# Mutational analysis of a minibinder against RNA polymerase subunit Rpo5

The starting design was a 92-residue helical minibinder that lay with its second helix across strands and loops of the target, DNA-directed RNA polymerase subunit Rpo5 from a Thermoplasmatota archaeon. Its first and third helices made flanking contacts. All structures and binding outcomes described here were computed, and none was measured experimentally.

Target sequence: MGKKDEINILEHGLVPEHKLVPKEEEKEILEELKIKRENLPKIRKSDPALRQLEKVHGEINVGRIIEVKRKSRTADSAKAYRLVVKRD

Starting design: SEMEVIKKIIEALDKAEELIEKDLPDYGPKIIEQMISLVYYVVYYALSGGSKEEAKEYFDENAYLLSEKTKEKISKYIEEIFDLVKLYIALQ

A model of the two together, with the target as the first chain:
Amino acid sequence: MGKKDEINILEHGLVPEHKLVPKEEEKEILEELKIKRENLPKIRKSDPALRQLEKVHGEINVGRIIEVKRKSRTADSAKAYRLVVKRD
Amino acid sequence: SEMEVIKKIIEALDKAEELIEKDLPDYGPKIIEQMISLVYYVVYYALSGGSKEEAKEYFDENAYLLSEKTKEKISKYIEEIFDLVKLYIALQ
């Protein structure tokens, strides 16, 4: 088993993928989770993951939702969500 | 070795996941995932140059469903995972 394969596993299997949730999908996601928007775990606008997404999407406003997907050992993937907030 | 470091990271993540699942027996997998993903974020944060204290703070502030006892146990795993990721980076 080569070192390249183990490095790829760490970079691709253990590092979550971040995506901007389209505005029109936000309500369905919150309803499916049965969580209020304000009760989602948070991610700051200054977060490195957010800054990378802004290179693609332009400014991502406070109040938007970020999807975080990881590889699950017991399932194909697992999805979690974050509310974009501002921190002073 | 790099392989031993990766194995220890995975073991620590698995232990944290088990603690979260045990702490939330009445919740479904979608809600449990909201908490598990907070631990995996420490890997991303360490790779992105964040501090160990920032990683612990991020988890503590967002893990609102977990008991304080469980959060304390997981915070120790977060410290371990952070250090292991830094060691992994140093071995590259």

On the binder's second helix, E33 formed a salt bridge with target R70, Q34 hydrogen-bonded to the target backbone, and Y40, Y41 and Y44 supplied aromatic packing. The first helix covered target L14, while the third helix and the following loop met target residues between N39 and R44.

Each trial was compared with the parent sequence, the best design up to that point. Mutations are always in the binder, and target residues are labelled as such.

## Trial 1: Y40T/Q92N

Y40, in the second helix, packed against target R70, while the terminal Q92 made no stable target contact. The pair was predicted to weaken binding and was dropped. T40 still touched target R70, and N92 remained free. Threonine probably covered less of the arginine than a flat ring could, although the two mutations were not separated.

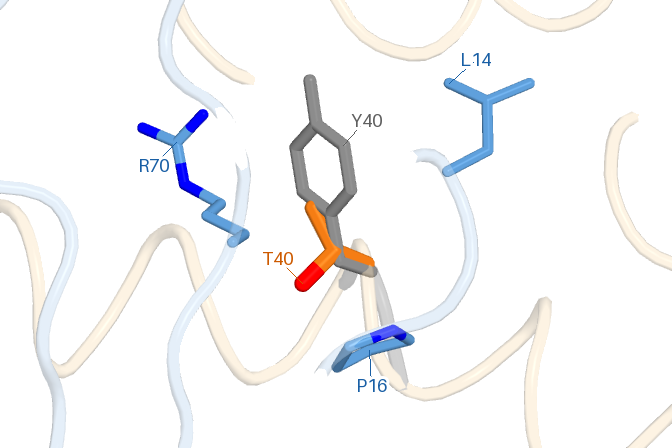
Y40T beside target L14, P16 and R70, with the old side chain in gray, the new one in orange and target residues in blue. Only one of the repeated predictions is pictured each time, with dashes for its possible hydrogen bonds; the description keeps to bonds found in a majority of the models.

## Trial 2: Y40L

Leucine alone replaced the tyrosine that rested on target R70. This was predicted to be damaging, and the starting design remained the parent sequence. L40 reached target L14 and P16 as well as R70, so touching more residues was not enough. Together with the threonine result, this suggested a preference for an aromatic ring, which can stack against arginine's planar, charged end.

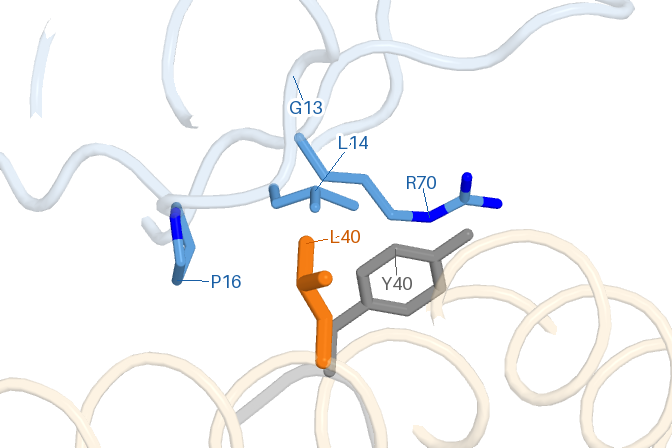
Y40L with target G13, L14, P16 and R70.

## Trial 3: L13W/S37W

L13, in the first helix, only grazed target L14, whereas S37, in the second, hydrogen-bonded to target R82. The two tryptophans were predicted to weaken binding severely and were discarded. The complex could not be modelled reliably, so no new contacts could be assigned. Crowding was plausible, particularly where a small serine had faced the target.

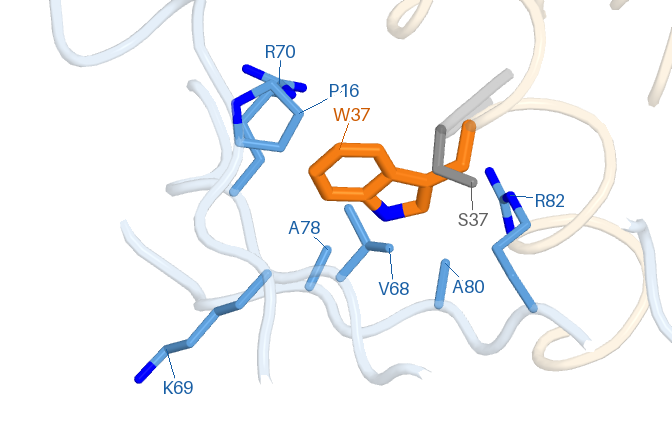
S37W with target P16, V68, K69, R70, A78, A80 and R82.

## Trial 4: E2D/E33W

E2, near the N-terminus, had no persistent partner. E33 packed against target R70 and A78 and formed a salt bridge with the arginine. The pair was predicted to be highly damaging and was rejected. The binder's placement became uncertain, but exchanging a charge partner for a bulky ring seemed a likelier cause than shortening a free glutamate.

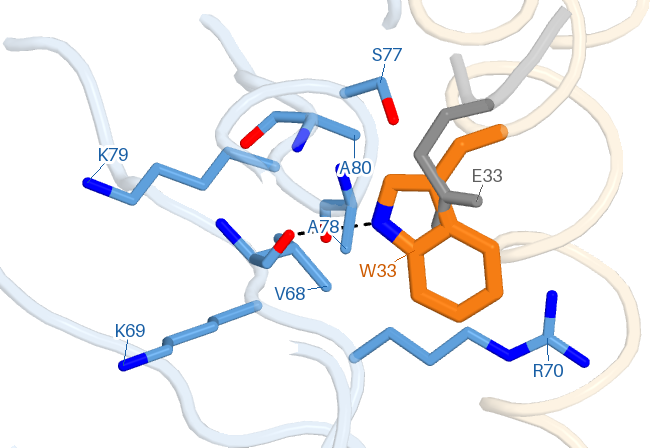
E33W with target V68, K69, R70, S77, A78, K79 and A80.

## Trial 5: L38V

L38, in the second helix, made only marginal contact with target P41 and R82. Valine was predicted to weaken binding, so leucine stayed. V38 packed against target P41 and binder Y41 gained contact with target R82, but binder S37 lost its hydrogen bond to that arginine. A shorter, beta-branched side chain may have disturbed the helix and its neighbours.

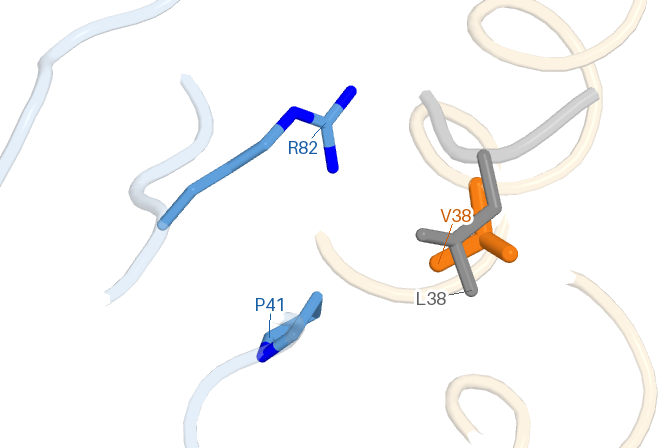
L38V with target P41 and R82.

## Trial 6: E2S/Y64F

E2 lacked a steady contact, and Y64, in the loop after the third helix, hydrogen-bonded to the backbone of target N39. Together the mutations were predicted to strengthen binding, and both entered the parent sequence. S2 now touched target I7, and F64 packed against target P41. Phenylalanine's nonpolar ring suits a proline surface, and removing E2 may have eased repulsion from the acidic residues near target I7. Either could have produced the gain.

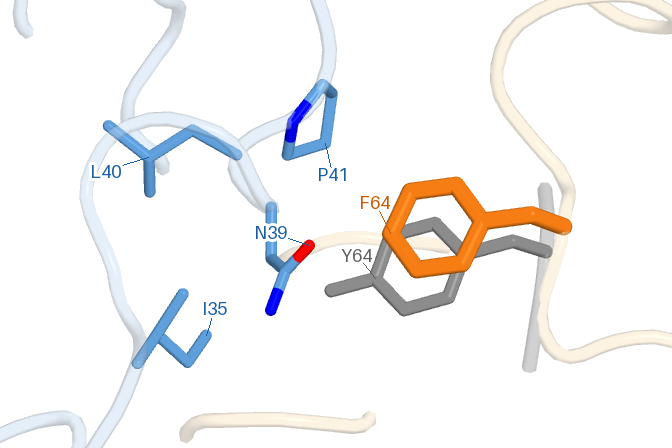
Y64F with target I35, N39, L40 and P41.

## Trial 7: Y44H

In the new parent sequence, Y44 of the second helix lay against target P16, H18, P48 and A49. Histidine was predicted to be damaging and was not retained. H44 hydrogen-bonded to target D47 and kept the contacts with P48 and A49, but no longer covered target P16 or H18. Binder Y40, Y45 and L47 also lost contacts. The smaller ring apparently could not span this largely nonpolar patch.

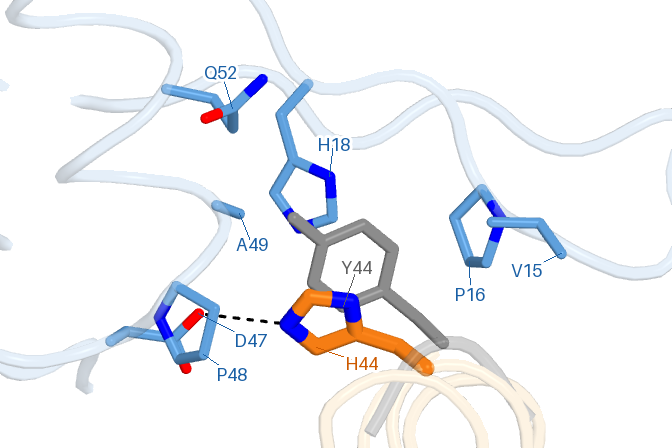
Y44H with target V15, P16, H18, D47, P48, A49 and Q52.

## Trial 8: S37W/E61W

S37 hydrogen-bonded to target R82, and E61, in the third helix, formed a salt bridge with target R44. A large loss of binding was predicted, and neither mutation was kept. No dependable binding arrangement emerged. The recurrence of this result with S37W suggested limited room at position 37, although the lost salt bridge could also have contributed.

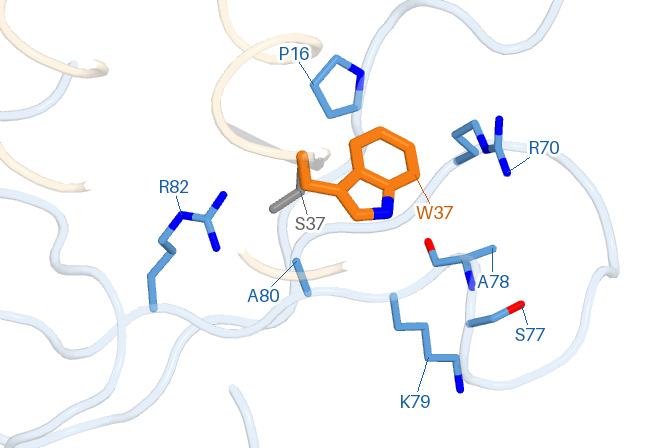
S37W with target P16, R70, S77, A78, K79, A80 and R82.

## Trial 9: Y41H

Y41, in the second helix, packed against target H18 and D47 and hydrogen-bonded to the aspartate. Histidine was predicted to be advantageous and joined the parent sequence. H41 preserved both the bond and the packing with target D47. Binder Y44 gained hydrogen bonds to target H18 and the P16 backbone while losing contact with target P48; binder E33 gained packing, and Y40 and L47 lost contacts. A compact polar ring may have satisfied the aspartate while letting its neighbours settle differently.

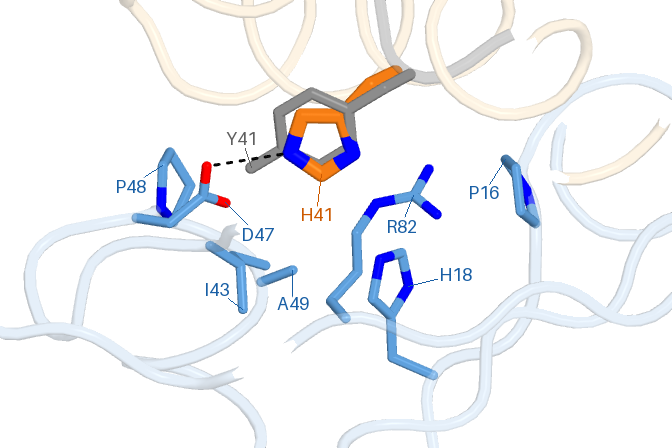
Y41H with target P16, H18, I43, D47, P48, A49 and R82.

## Trial 10: E57R/Y58D

Both positions lay in the third helix, where E57 brushed target R44 and Y58 hydrogen-bonded to target R82. The combination was predicted to strengthen binding, and both mutations were carried forward. R57 had no stable partner, whereas D58 formed a salt bridge with target R82 despite lying near the like-charged target D47. Binder H41 gained a hydrogen bond and packing with target H18, and binder I6 reached target I7. The new charge pair may have outweighed the losses, including the bond from binder S37 to target R82, but its effect was not isolated.

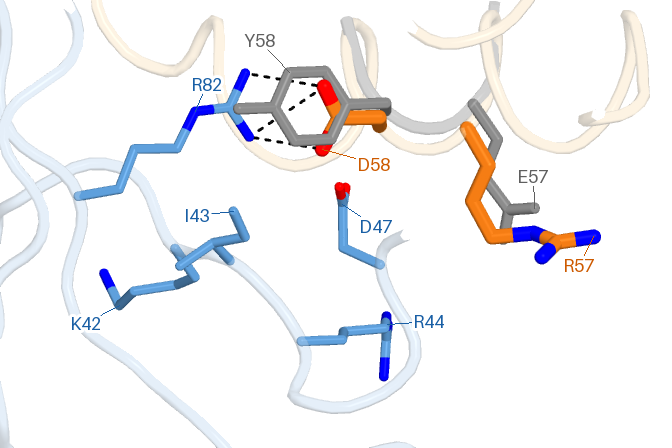
Y58D and E57R with target K42, I43, R44, D47 and R82.

## Trial 11: L13E/Q34Y

L13 sat at the fringe of target L14, while Q34 hydrogen-bonded to the backbone of target K79 and Y81 and packed against target A80. This pair was predicted to be severely damaging and was set aside. E13 remained marginal. Y34 packed against target I35, L40, P41, A80 and Y81 but made neither backbone bond, and binder K30 and F64 lost contacts. Glutamine's amide can both donate and accept hydrogen bonds along a strand, a role that packing probably could not replace. The charge at position 13 might also have destabilized the binder.

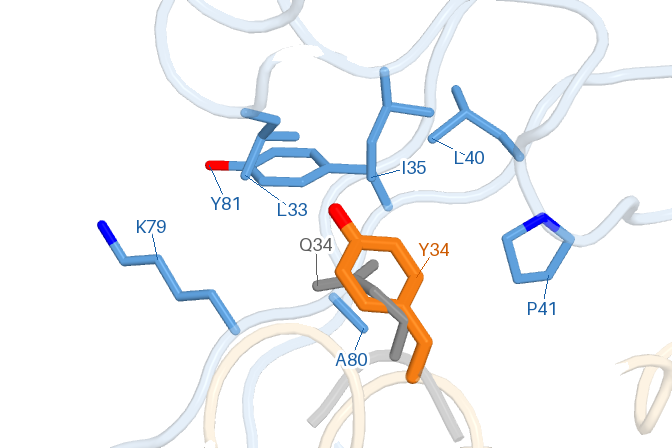
Q34Y with target L33, I35, L40, P41, K79, A80 and Y81.

## Trial 12: Y40R/V43S

In the second helix, Y40 now packed against target L14 and R70, and V43 against target I9. The mutations were predicted to weaken binding, leaving the parent sequence unchanged. R40 and S43 hydrogen-bonded to the backbone of target G13 and L14, respectively, but R40 placed a positive charge beside target R70. Binder I6 and I10 lost packing, and H41 lost its bond to target H18. Repulsion and reduced nonpolar contact were plausible causes, in keeping with the earlier preference for a ring at position 40.

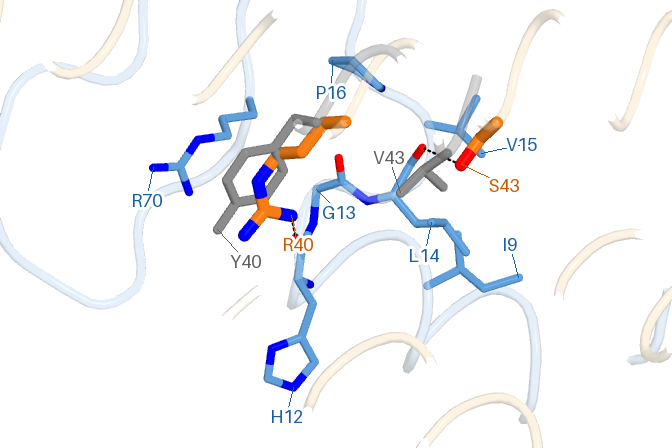
Y40R and V43S with target I9, H12, G13, L14, V15, P16 and R70.

## Trial 13: N62W

N62, in the third helix, packed against target P41 and K42 and hydrogen-bonded to the latter's backbone. Tryptophan was predicted to weaken binding sharply and was rejected. W62 extended along target P41 through R44 without that bond, and binder F64 lost its packing against target L40 and P41. The large ring seemed to sacrifice a backbone anchor while displacing its neighbour.

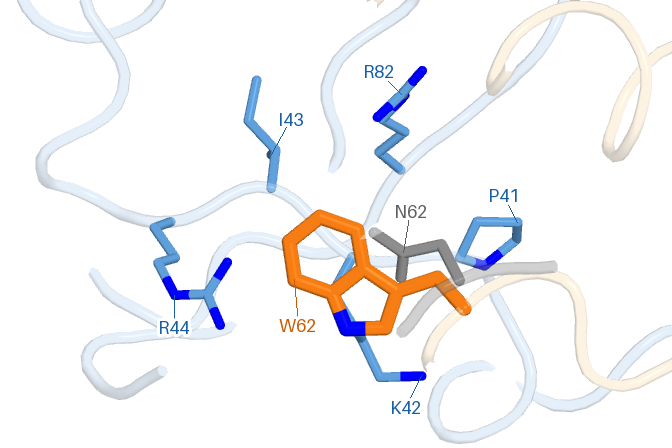
N62W with target P41, K42, I43, R44 and R82.

## Trial 14: D14E/Y88F

D14, in the first helix, formed a salt bridge with target R73, and Y88, in the fourth, packed against target I9. The pair was predicted to be tolerated, with no clear gain, and was not adopted. E14 touched target R73 without the salt bridge, while F88 packed against target D5 and I9. Binder I6, N62 and V85 lost some packing. These changes may have been minor or offsetting.

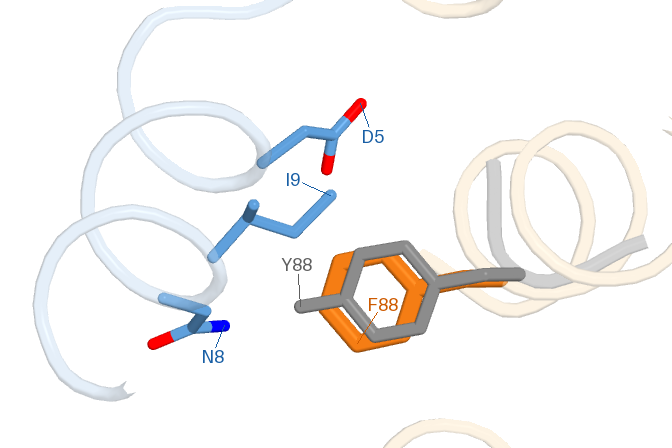
Y88F with target D5, N8 and I9.

## Trial 15: E17L/H41F

E17, in the first helix, made slight contact with target R70. H41 hydrogen-bonded to target H18 and D47 and packed against target H18 and R82. The substitutions were predicted to be damaging, and neither was kept. L17 had no steady contact, and F41 packed against target H18, V68 and R82 without hydrogen bonding. Binder Y44, Y45 and S48 all lost contact with target P48. Although E17L may have contributed, the results with three different rings suggested that position 41 favored a small, polar one.

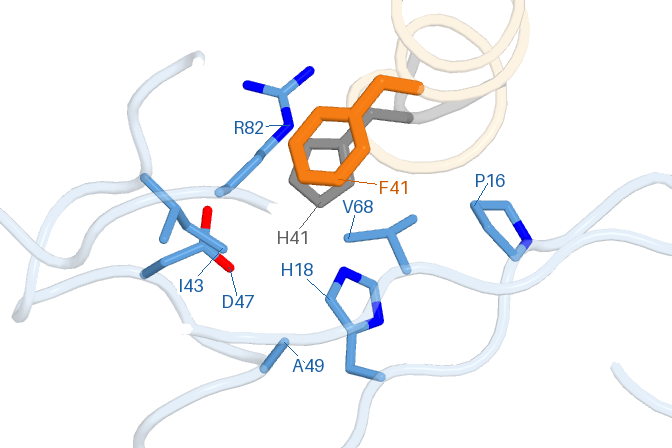
H41F with target P16, H18, I43, D47, A49, V68 and R82.

## Trial 16: I36V

I36, in the second helix, only skimmed target R70. Valine was predicted to leave binding essentially unchanged, and isoleucine was retained. V36 was similarly peripheral, so the deleted methyl group probably contributed little to the interface.

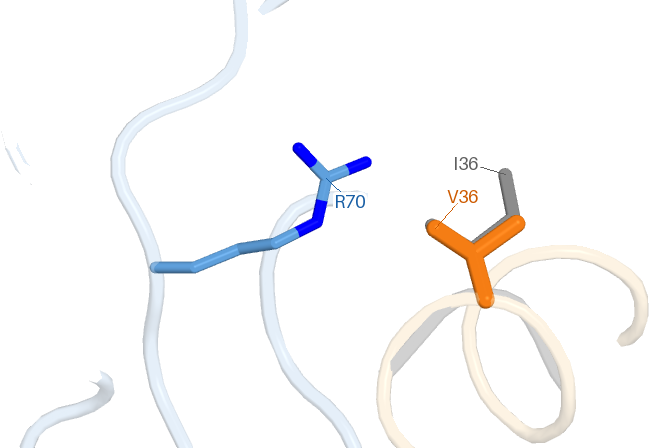
I36V with target R70.

## Trial 17: D14E/K30A

D14 and K30, in the first and second helices, formed salt bridges with target R73 and E32, respectively. The double mutation was predicted to be tolerated but offered no improvement and was not carried forward. E14 again packed against target R73, A30 scarcely reached target L33, and binder Q34 lost its bond to target K79. Both salt bridges appeared dispensable, perhaps because water competes for exposed charges.

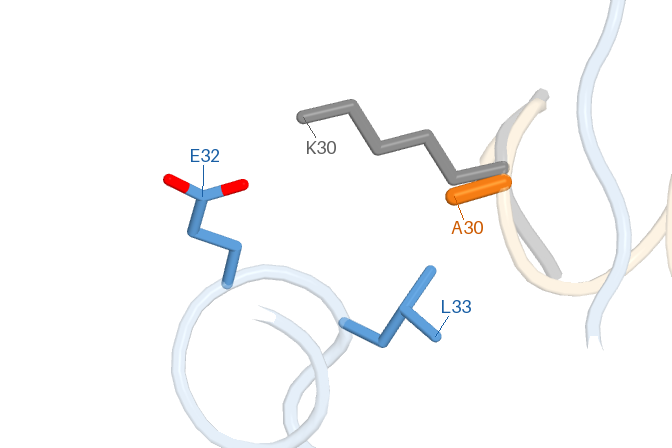
K30A with target E32 and L33.

## Final design

The best design came from trial 10 and carried E2S/Y41H/E57R/Y58D/Y64F. It was predicted to bind far more strongly than the starting design, and its interface was modelled with confidence.

Final sequence: SSMEVIKKIIEALDKAEELIEKDLPDYGPKIIEQMISLVYHVVYYALSGGSKEEAKRDFDENAFLLSEKTKEKISKYIEEIFDLVKLYIALQ

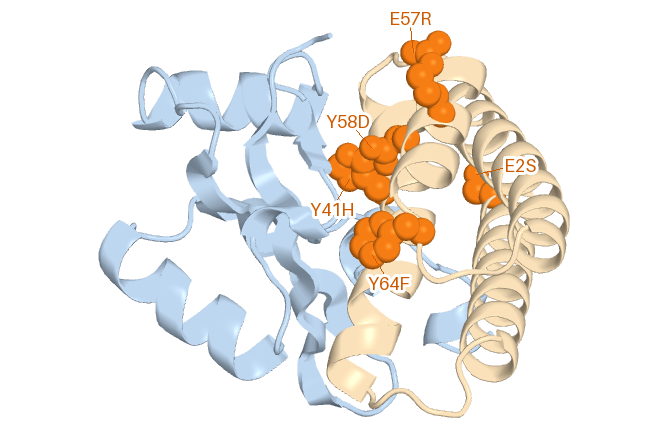
The final complex, with the target in pale blue, the binder in pale orange and side chains that differ from the start as orange spheres.

## What the target favors

The predictions favored an interface carried by the binder's second helix: tyrosine at 40 against target R70, histidine at 41 bonding to target H18 and D47, and a broad aromatic ring at 44 over target P48 and A49. They also favored asparagine at 62 and, less directly, glutamine at 34, both bonding to the target backbone.

Paired mutations gave more tentative support to acidic residues at 33 and 58, facing target R70 and R82, a small residue at 37 and phenylalanine at 64 against target P41. Position 36 accepted valine, and the salt bridges at 14 and 30 seemed optional.

The predictions argued against tryptophan at 33, 37 or 62, valine at 38, a positive charge beside target R70, and trading the backbone hydrogen bonds of positions 34 and 62 for bulkier packing.